Scientist: How does a nanobody grip a site where helices and loops mix hydrophobic side chains with polar groups and exposed backbone? The target is Integrator complex subunit 4 from Panpulmonata, possibly just one domain.

Target: MAAKLKKRALAEFSYVVTEEPPQPVKKLRLIHQATPPVISLNLSSSNSPQETIFLLCKLEESMPIDKEGAEGIYNELVEHLIGERDSIVRCKIISLFARLALVPGFNTQLLADDLLNRLNSETSHKVLSQMLVSAKTVSQMFSPSSPYIQRFMRAAFKNVSNSDHQVRKSCLQLIGCLASCEQQRKDTPASPDWPVSIQEVLTRYISDEDPRVRCSAFEAMACII

Starting nanobody: QVQLVESGGGLVQAGGSLRLSCAASGSISMSNPMGWYRQAPGKQRELVATILRGGHIIYADSVKGRFTISRDNAKNTVYLQMNSLKPEDTAVYYCRHEHNDGESNYDYWGQGTQVTVSS

Folding the sequences together gives this model.
Amino acid sequence: MAAKLKKRALAEFSYVVTEEPPQPVKKLRLIHQATPPVISLNLSSSNSPQETIFLLCKLEESMPIDKEGAEGIYNELVEHLIGERDSIVRCKIISLFARLALVPGFNTQLLADDLLNRLNSETSHKVLSQMLVSAKTVSQMFSPSSPYIQRFMRAAFKNVSNSDHQVRKSCLQLIGCLASCEQQRKDTPASPDWPVSIQEVLTRYISDEDPRVRCSAFEAMACII
Amino acid sequence: QVQLVESGGGLVQAGGSLRLSCAASGSISMSNPMGWYRQAPGKQRELVATILRGGHIIYADSVKGRFTISRDNAKNTVYLQMNSLKPEDTAVYYCRHEHNDGESNYDYWGQGTQVTVSS
Repeated sequence: MAAKLKKRALAEFSYVVTEEPPQPVKKLRLIHQATPPVISLNLSSSNSPQETIFLLCKLEESMPIDKEGAEGIYNELVEHLIGERDSIVRCKIISLFARLALVPGFNTQLLADDLLNRLNSETSHKVLSQMLVSAKTVSQMFSPSSPYIQRFMRAAFKNVSNSDHQVRKSCLQLIGCLASCEQQRKDTPASPDWPVSIQEVLTRYISDEDPRVRCSAFEAMACII
Repeated sequence: QVQLVESGGGLVQAGGSLRLSCAASGSISMSNPMGWYRQAPGKQRELVATILRGGHIIYADSVKGRFTISRDNAKNTVYLQMNSLKPEDTAVYYCRHEHNDGESNYDYWGQGTQVTVSS
């Protein structure tokens, strides 16, 4: 019963709505305000986490959007997060941030700054783990020489000793991704000053109590080569 | 600076296949994101598939299982294999290379190649 209901819920959340063209006639003039019909799914009108998730899935399905639409969606998502207590809803919103970074012209630096700030204050292990997953995707959009590579690495080091195995795993995956950027910079002037050896940090987690964390530590070590 | 040249578009019947190529030249780093976007008449330009730094691939839901993006770093070329084509795949397909140094985001676009899928 539960597994069957879970599959149905997942199918509904992944459903791609093939609605009529959202704005067939007035797209050019409405692009700067083109998101009101889509964004006006009005997350604030939701009465339950399940309804909010449904609205977020419909918003996700209504992509693609232009830069201005992505900015509008981002602002609505950030506003909703202020009062949202449900960790599943918060995780979904954080995952959508990575989707927005794929929109041409979207301000990826703003998103990276936002994620870095949220990583400092998040108390839910589930949400923190999702923030680290989204941070990995966003970090992959920056050049290896970007200052954001080091900023994300510092955030990962701060969280890698977390008591929750999913957080440790997500941190190690992020560290591995970021460490490969350091290898690509070997032919440049002196590398950024990483806090402590990356190899020393990863070595601590090869013996982690959780096998998934051990696997992620090994995979991250392979990225250093 | 960066130049992107798409090729491989054309007319094909529904159910058919096409392979797009995007050859990049100039000051390019194949470690930066590179991928495909498409724009049908009267619609917004949308993601089709992209390869991020580290090889992470993202597909639009509408093309998962039918399209495959790949990269040949030695040739500075990205490919889009499009199978089981549908009329709704009809669009101009653009190659995109993104360079983000942390202060600015530079988008480079090809001129596009037309893909037309007929019944």

Colleague: Numbering runs sequentially along each chain, not by an antibody scheme. Every structure and outcome here is computed, with nothing measured in a lab.

Scientist: What do S31R in CDR1 and G54T in CDR2 do?

Colleague: The modelled interaction gets weaker. Arg31 keeps serine's hydrogen bond to target Gln184. Thr54 bonds to target Gln140, which glycine only grazed, and meets Cys177. But the pose shifts and binder Arg53 loses its backbone pairing with Gln140, so the added bulk may displace the loop.

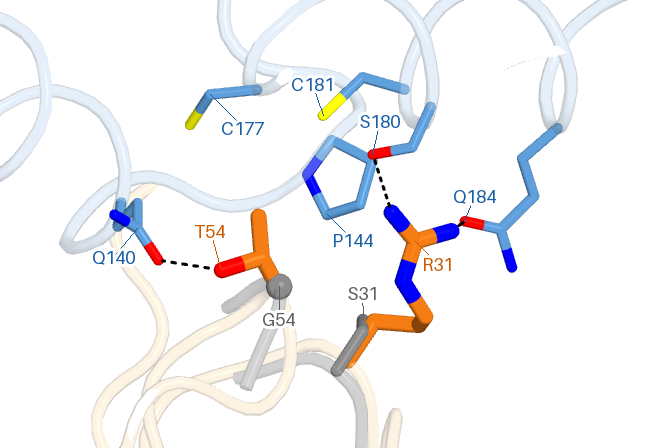
S31R and G54T near target Gln140, Cys177 and Gln184, with old side chains gray, new ones orange and target residues blue. The close-ups each come from a single predicted structure, whose polar contacts are dashed; a bond that most other predictions lack is treated as absent in the text.

Scientist: And E103Y, in CDR3?

Colleague: It is predicted to strengthen binding and becomes the running best. Glutamate only brushed target Gln109, whereas tyrosine rests against target Pro147. Aromatic rings pair well with proline, which plausibly explains the gain.

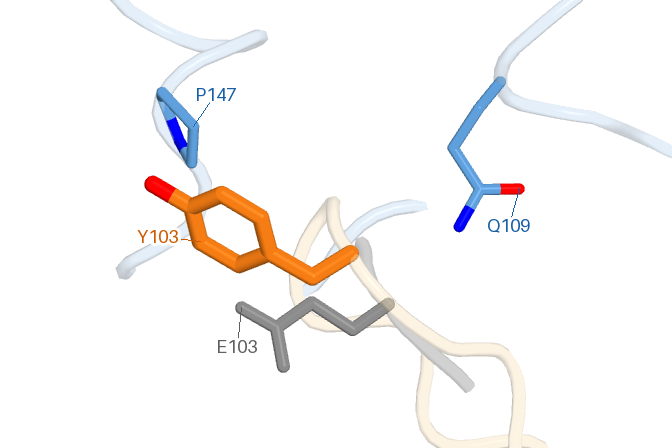
E103Y beside target Gln109 and Pro147.

Scientist: What about N32D in CDR1 with H99M in CDR3?

Colleague: This variant is predicted to bind more tightly, so both changes carry forward. Both positions only skim target Ser143 before and after, leaving the gain unexplained.

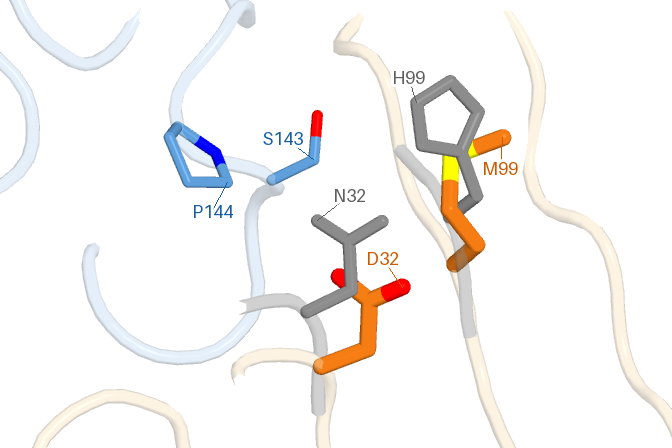
N32D and H99M near target Ser143 and Pro144.

Scientist: Suppose we make R53T in CDR2 and N105Q in CDR3?

Colleague: Predicted binding is about the same, and neither is kept. In a shifted pose, Thr53 preserves arginine's bonds to the backbone of target Gln140 and Phe142, though not Ser139. Gln105 reaches the backbone of target Phe106, which asparagine hardly touched.

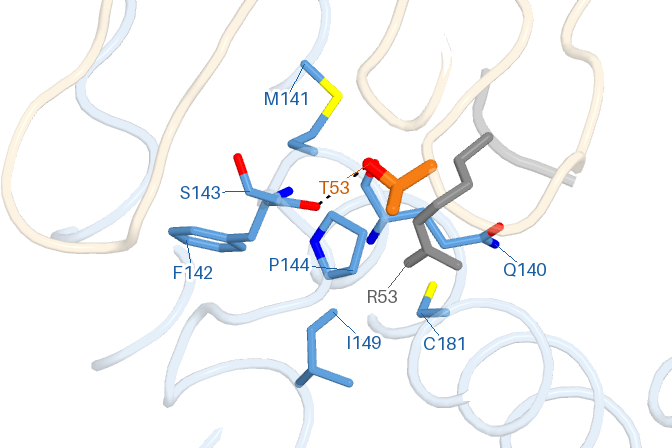
R53T beside target Gln140, Phe142 and Pro144.

Scientist: How do G54S and, in CDR3, D101E fare?

Colleague: The modelled interaction gets much weaker. Ser54 bonds to target Gln140, and Glu101 to target Ser145, where the old residues made only glancing contacts. Yet the pose moves, parting binder Leu52 from Met141 and binder His56 from Gln140. The new bonds may not repay that lost packing.

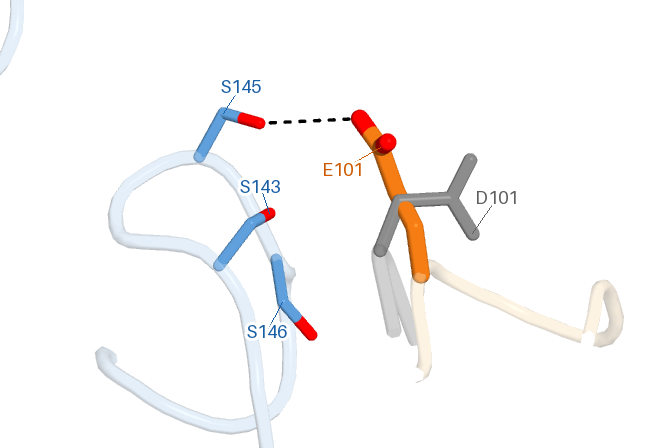
D101E near target Ser143, Ser145 and Ser146.

Scientist: And G102D with Y106H, both in CDR3?

Colleague: They are predicted to diminish binding sharply. Asp102 presses against target Pro147, which glycine only skirted, while binder Tyr103 loses that contact and binder Asn100 loses its bond to Gln109. Crowding is plausible, though position 106, without steady target contact either way, could matter indirectly.

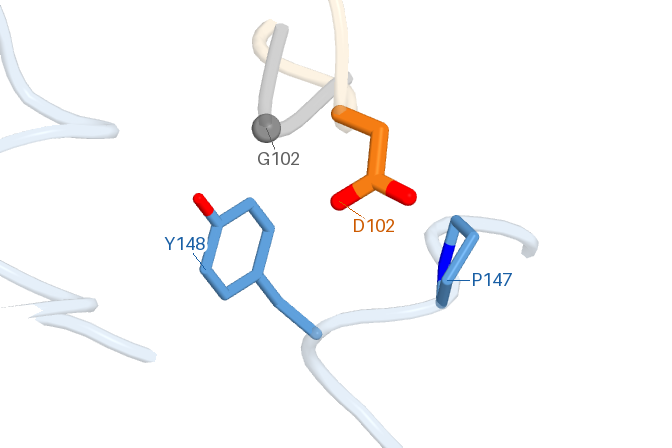
G102D near target Pro147 and Tyr148, with the old binder laid onto the new pose.

Scientist: What happens with D101P, G102F and Y106I in that loop?

Colleague: The variant is predicted to bind far more weakly. No reliable pose emerges, so there are no new contacts to read. Proline restricts the backbone and phenylalanine adds bulk where the loop skimmed the target, but no single change can be blamed.

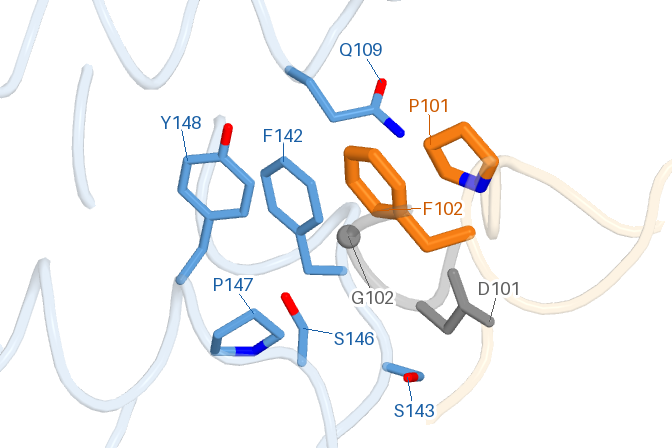
D101P and G102F near target Ser143, Pro147 and Tyr148, with the variant laid onto the earlier pose.

Scientist: What does G54A do alone?

Colleague: It is predicted to weaken binding. Alanine gains contact with target Gln140 and Cys177, but the pose shifts and binder Arg53 and His56 each give up a contact with Gln140. Even a methyl group carries a cost, suggesting this turn needs glycine's small size or backbone freedom.

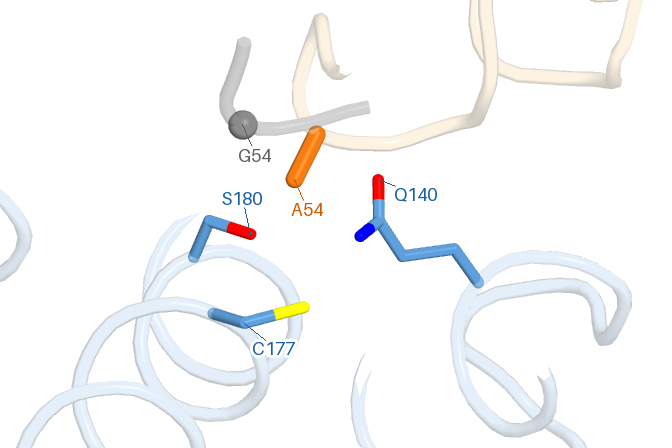
G54A beside target Gln140, Cys177 and Ser180.

Scientist: And L52H in CDR2 with Y106W?

Colleague: The modelled interaction becomes far weaker, and the placement is uncertain. Leu52 lay against target Gln140 and Met141, where a polar ring may fit poorly. Tyr106 had no steady contact, but tryptophan could disturb its loop.

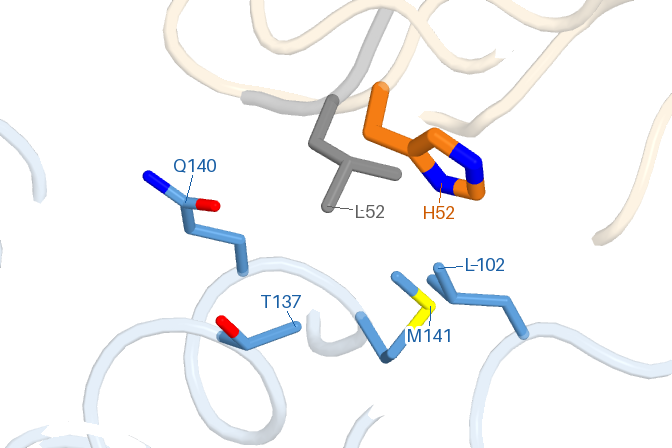
L52H near target Thr137, Gln140 and Met141.

Scientist: What if R53T and N105Q are joined by H56T in CDR2?

Colleague: Together they are predicted to boost binding, giving a new running best. His56 simply leaned on target Gln140, whereas Thr56 hydrogen-bonds to it through both backbone and side chain. Thr53 holds the nearby target backbone, and Gln105 bonds to target Phe106 and Thr108. Since the pair alone was neutral, H56T makes the difference in this combination.

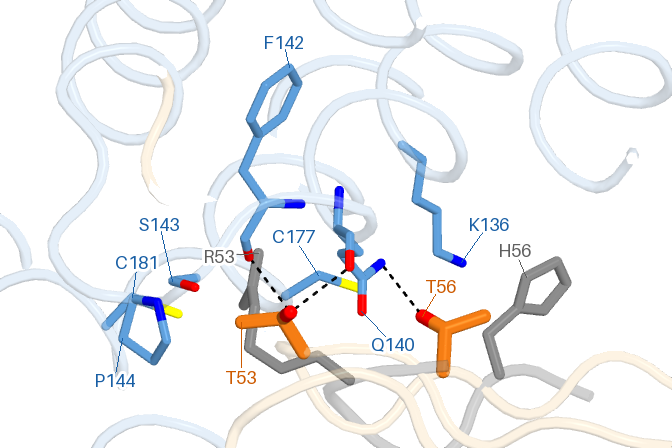
R53T and H56T near target Gln140, Phe142 and Pro144.

Scientist: How about S31G, G102S and, in CDR2, G55E?

Colleague: They are predicted to weaken binding greatly. Gly31 loosens serine's contact with target Pro144, and Ser102 adds contact with Pro147 and Tyr148. Glu55 trades glycine's backbone bond to target Gln140 for a bond to Gln184. Binder Gly54 and Thr56 lose their backbone bonds to Gln140 too, a likely cost.

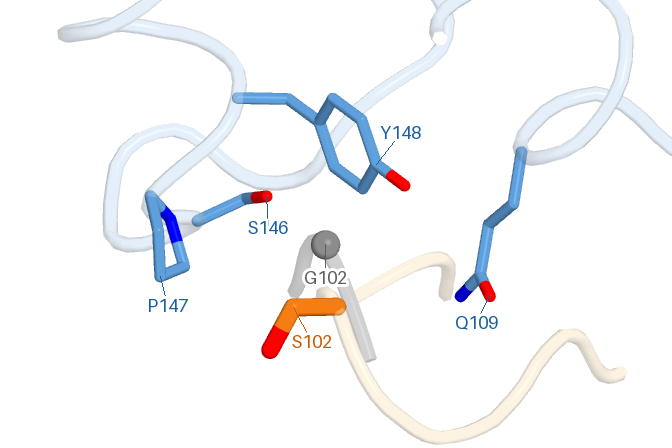
G102S near target Gln109, Pro147 and Tyr148, with the old binder laid onto the new pose.

Scientist: And R96K with D107I, at the base of CDR3?

Colleague: Predicted binding holds level, so the running best stands. Lysine largely gives up arginine's contact with target Pro104, while isoleucine meets Pro104 and Glu19 where aspartate made little contact. The effects may cancel.

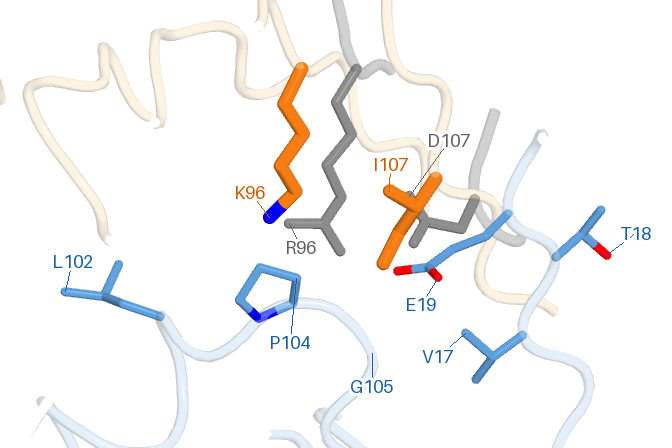
R96K and D107I near target Glu19 and Pro104.

Scientist: What comes of T53H, G55K and G102S?

Colleague: The modelled interaction gets much weaker. His53 keeps threonine's backbone pairing with target Gln140, but Lys55 loses glycine's bond there. Ser102 exchanges a backbone bond to target Gln109 for contact with Pro147. Replacing either glycine might reshape its loop.

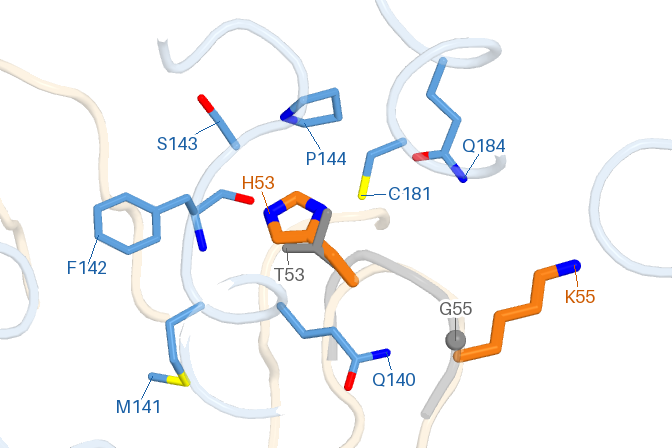
T53H and G55K near target Gln140, Phe142 and Pro144.

Scientist: And S31T, T53P and G54R?

Colleague: This variant is predicted to bind much more weakly. Thr31 touches target Pro144 as serine did, and Arg54 reaches Cys177 and Cys181. Pro53, with neither an amide hydrogen nor a hydroxyl, loses threonine's bonds to target Gln140 and Phe142. That loss and the glycine replacement could both contribute.

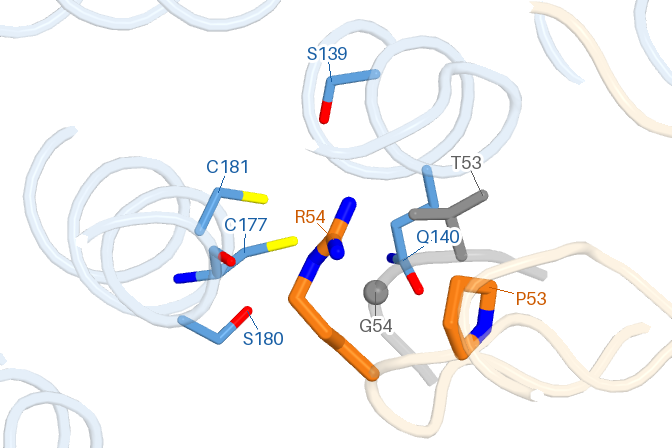
T53P and G54R near target Gln140, Cys177 and Cys181, with the old binder laid onto the new pose.

Scientist: What about D32N with Q105M?

Colleague: The modelled interaction is essentially unchanged, and neither is adopted. Asn32 bonds to target Ser143 as aspartate now does, so the charge seems dispensable. Met105 loses glutamine's bonds to target Phe106 and Thr108, suggesting they contribute little.

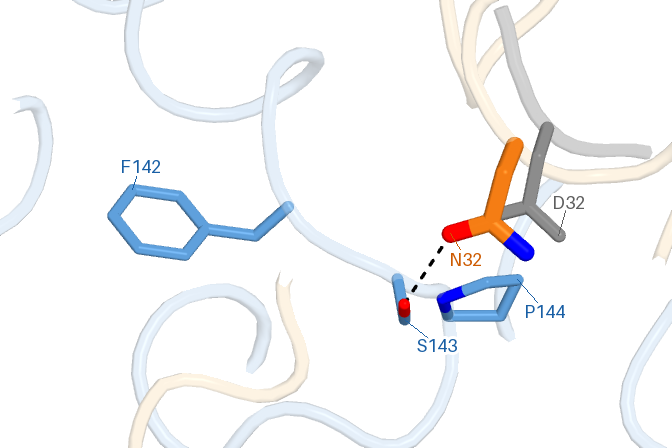
D32N beside target Phe142, Ser143 and Pro144.

Scientist: How does G54W fare with E98L and Q105W in CDR3?

Colleague: The three are predicted to diminish binding heavily. Trp54 spreads across target Ile149, Cys177 and Leu178, Leu98 settles against Met141, and Trp105 swaps hydrogen bonds for contact with Asn107 and Gln109. However, binder Leu52 leaves Thr137 and binder Gly55 loses its bond to Gln140. The extra hydrophobic contact apparently cannot offset the shifted pose.

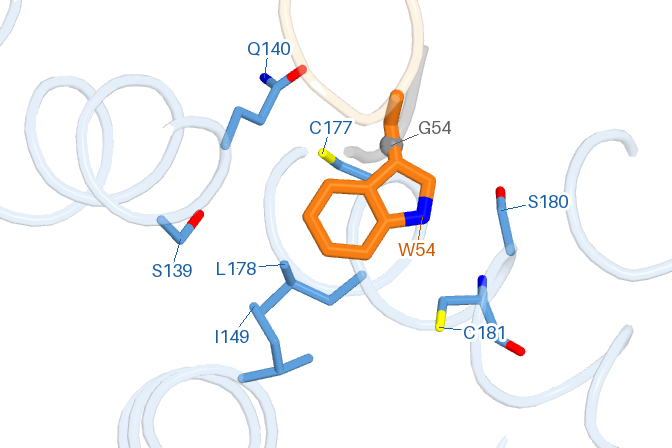
G54W among target Gln140, Ile149, Cys177 and Leu178.

Scientist: And D32N, T53A and R96W?

Colleague: The modelled interaction gets weaker. Asn32 still bonds to target Ser143. Ala53 keeps the backbone pairing with target Gln140 but loses threonine's side-chain bonds and its contact with Phe142 and Pro144. Trp96 meets target Met141 instead of Pro104. Either of those last two changes could be responsible.

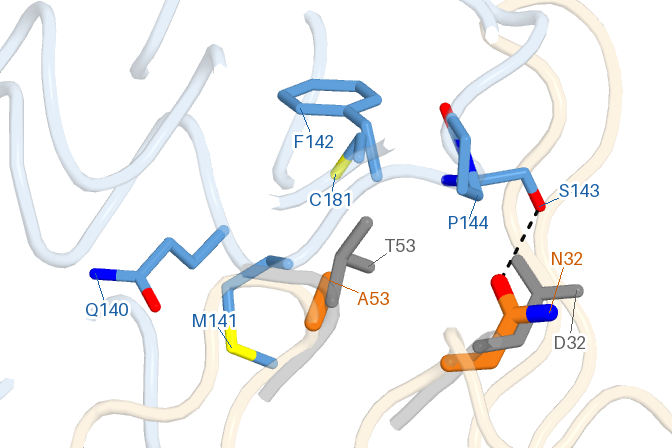
T53A and D32N near target Gln140, Phe142 and Ser143.

Scientist: Which design comes out best overall?

Colleague: The one carrying N32D, R53T, H56T, H99M, E103Y and N105Q. It is predicted to bind far more tightly than the start, with a confidently modelled interface.

Final nanobody: QVQLVESGGGLVQAGGSLRLSCAASGSISMSDPMGWYRQAPGKQRELVATILTGGTIIYADSVKGRFTISRDNAKNTVYLQMNSLKPEDTAVYYCRHEMNDGYSQYDYWGQGTQVTVSS

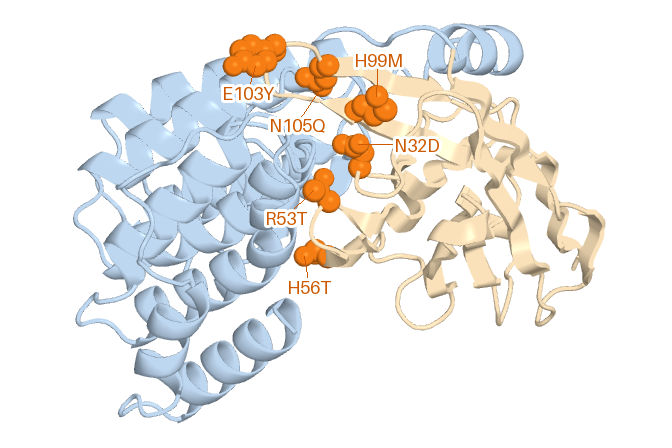
The final complex, with the target pale blue, the binder pale orange and side chains differing from the start as orange spheres.

Scientist: So what does this target want from a binder?

Colleague: The predictions favor a compact CDR2 turn around target Gln140: leucine at binder position 52, a hydrogen-bond donor such as threonine or arginine at 53, glycines at 54 and 55, and threonine at 56. In CDR3, they favor Tyr103 against target Pro147, with Asn100 bonded to Ser143. Binder Tyr37, Trp109 and Ile58 cover the target's Leu102 and Pro104 patch throughout the final model, though they were never varied. Positions 32 and 105 appear more tolerant.

Avoid a side chain at 54, where even alanine alone lowers predicted binding. Be wary of replacing binder Leu52, Gly55, Gly102 or Tyr106, although that evidence comes only from combined changes. Here, added contacts often accompany weaker predicted binding when the loops lose their existing hold.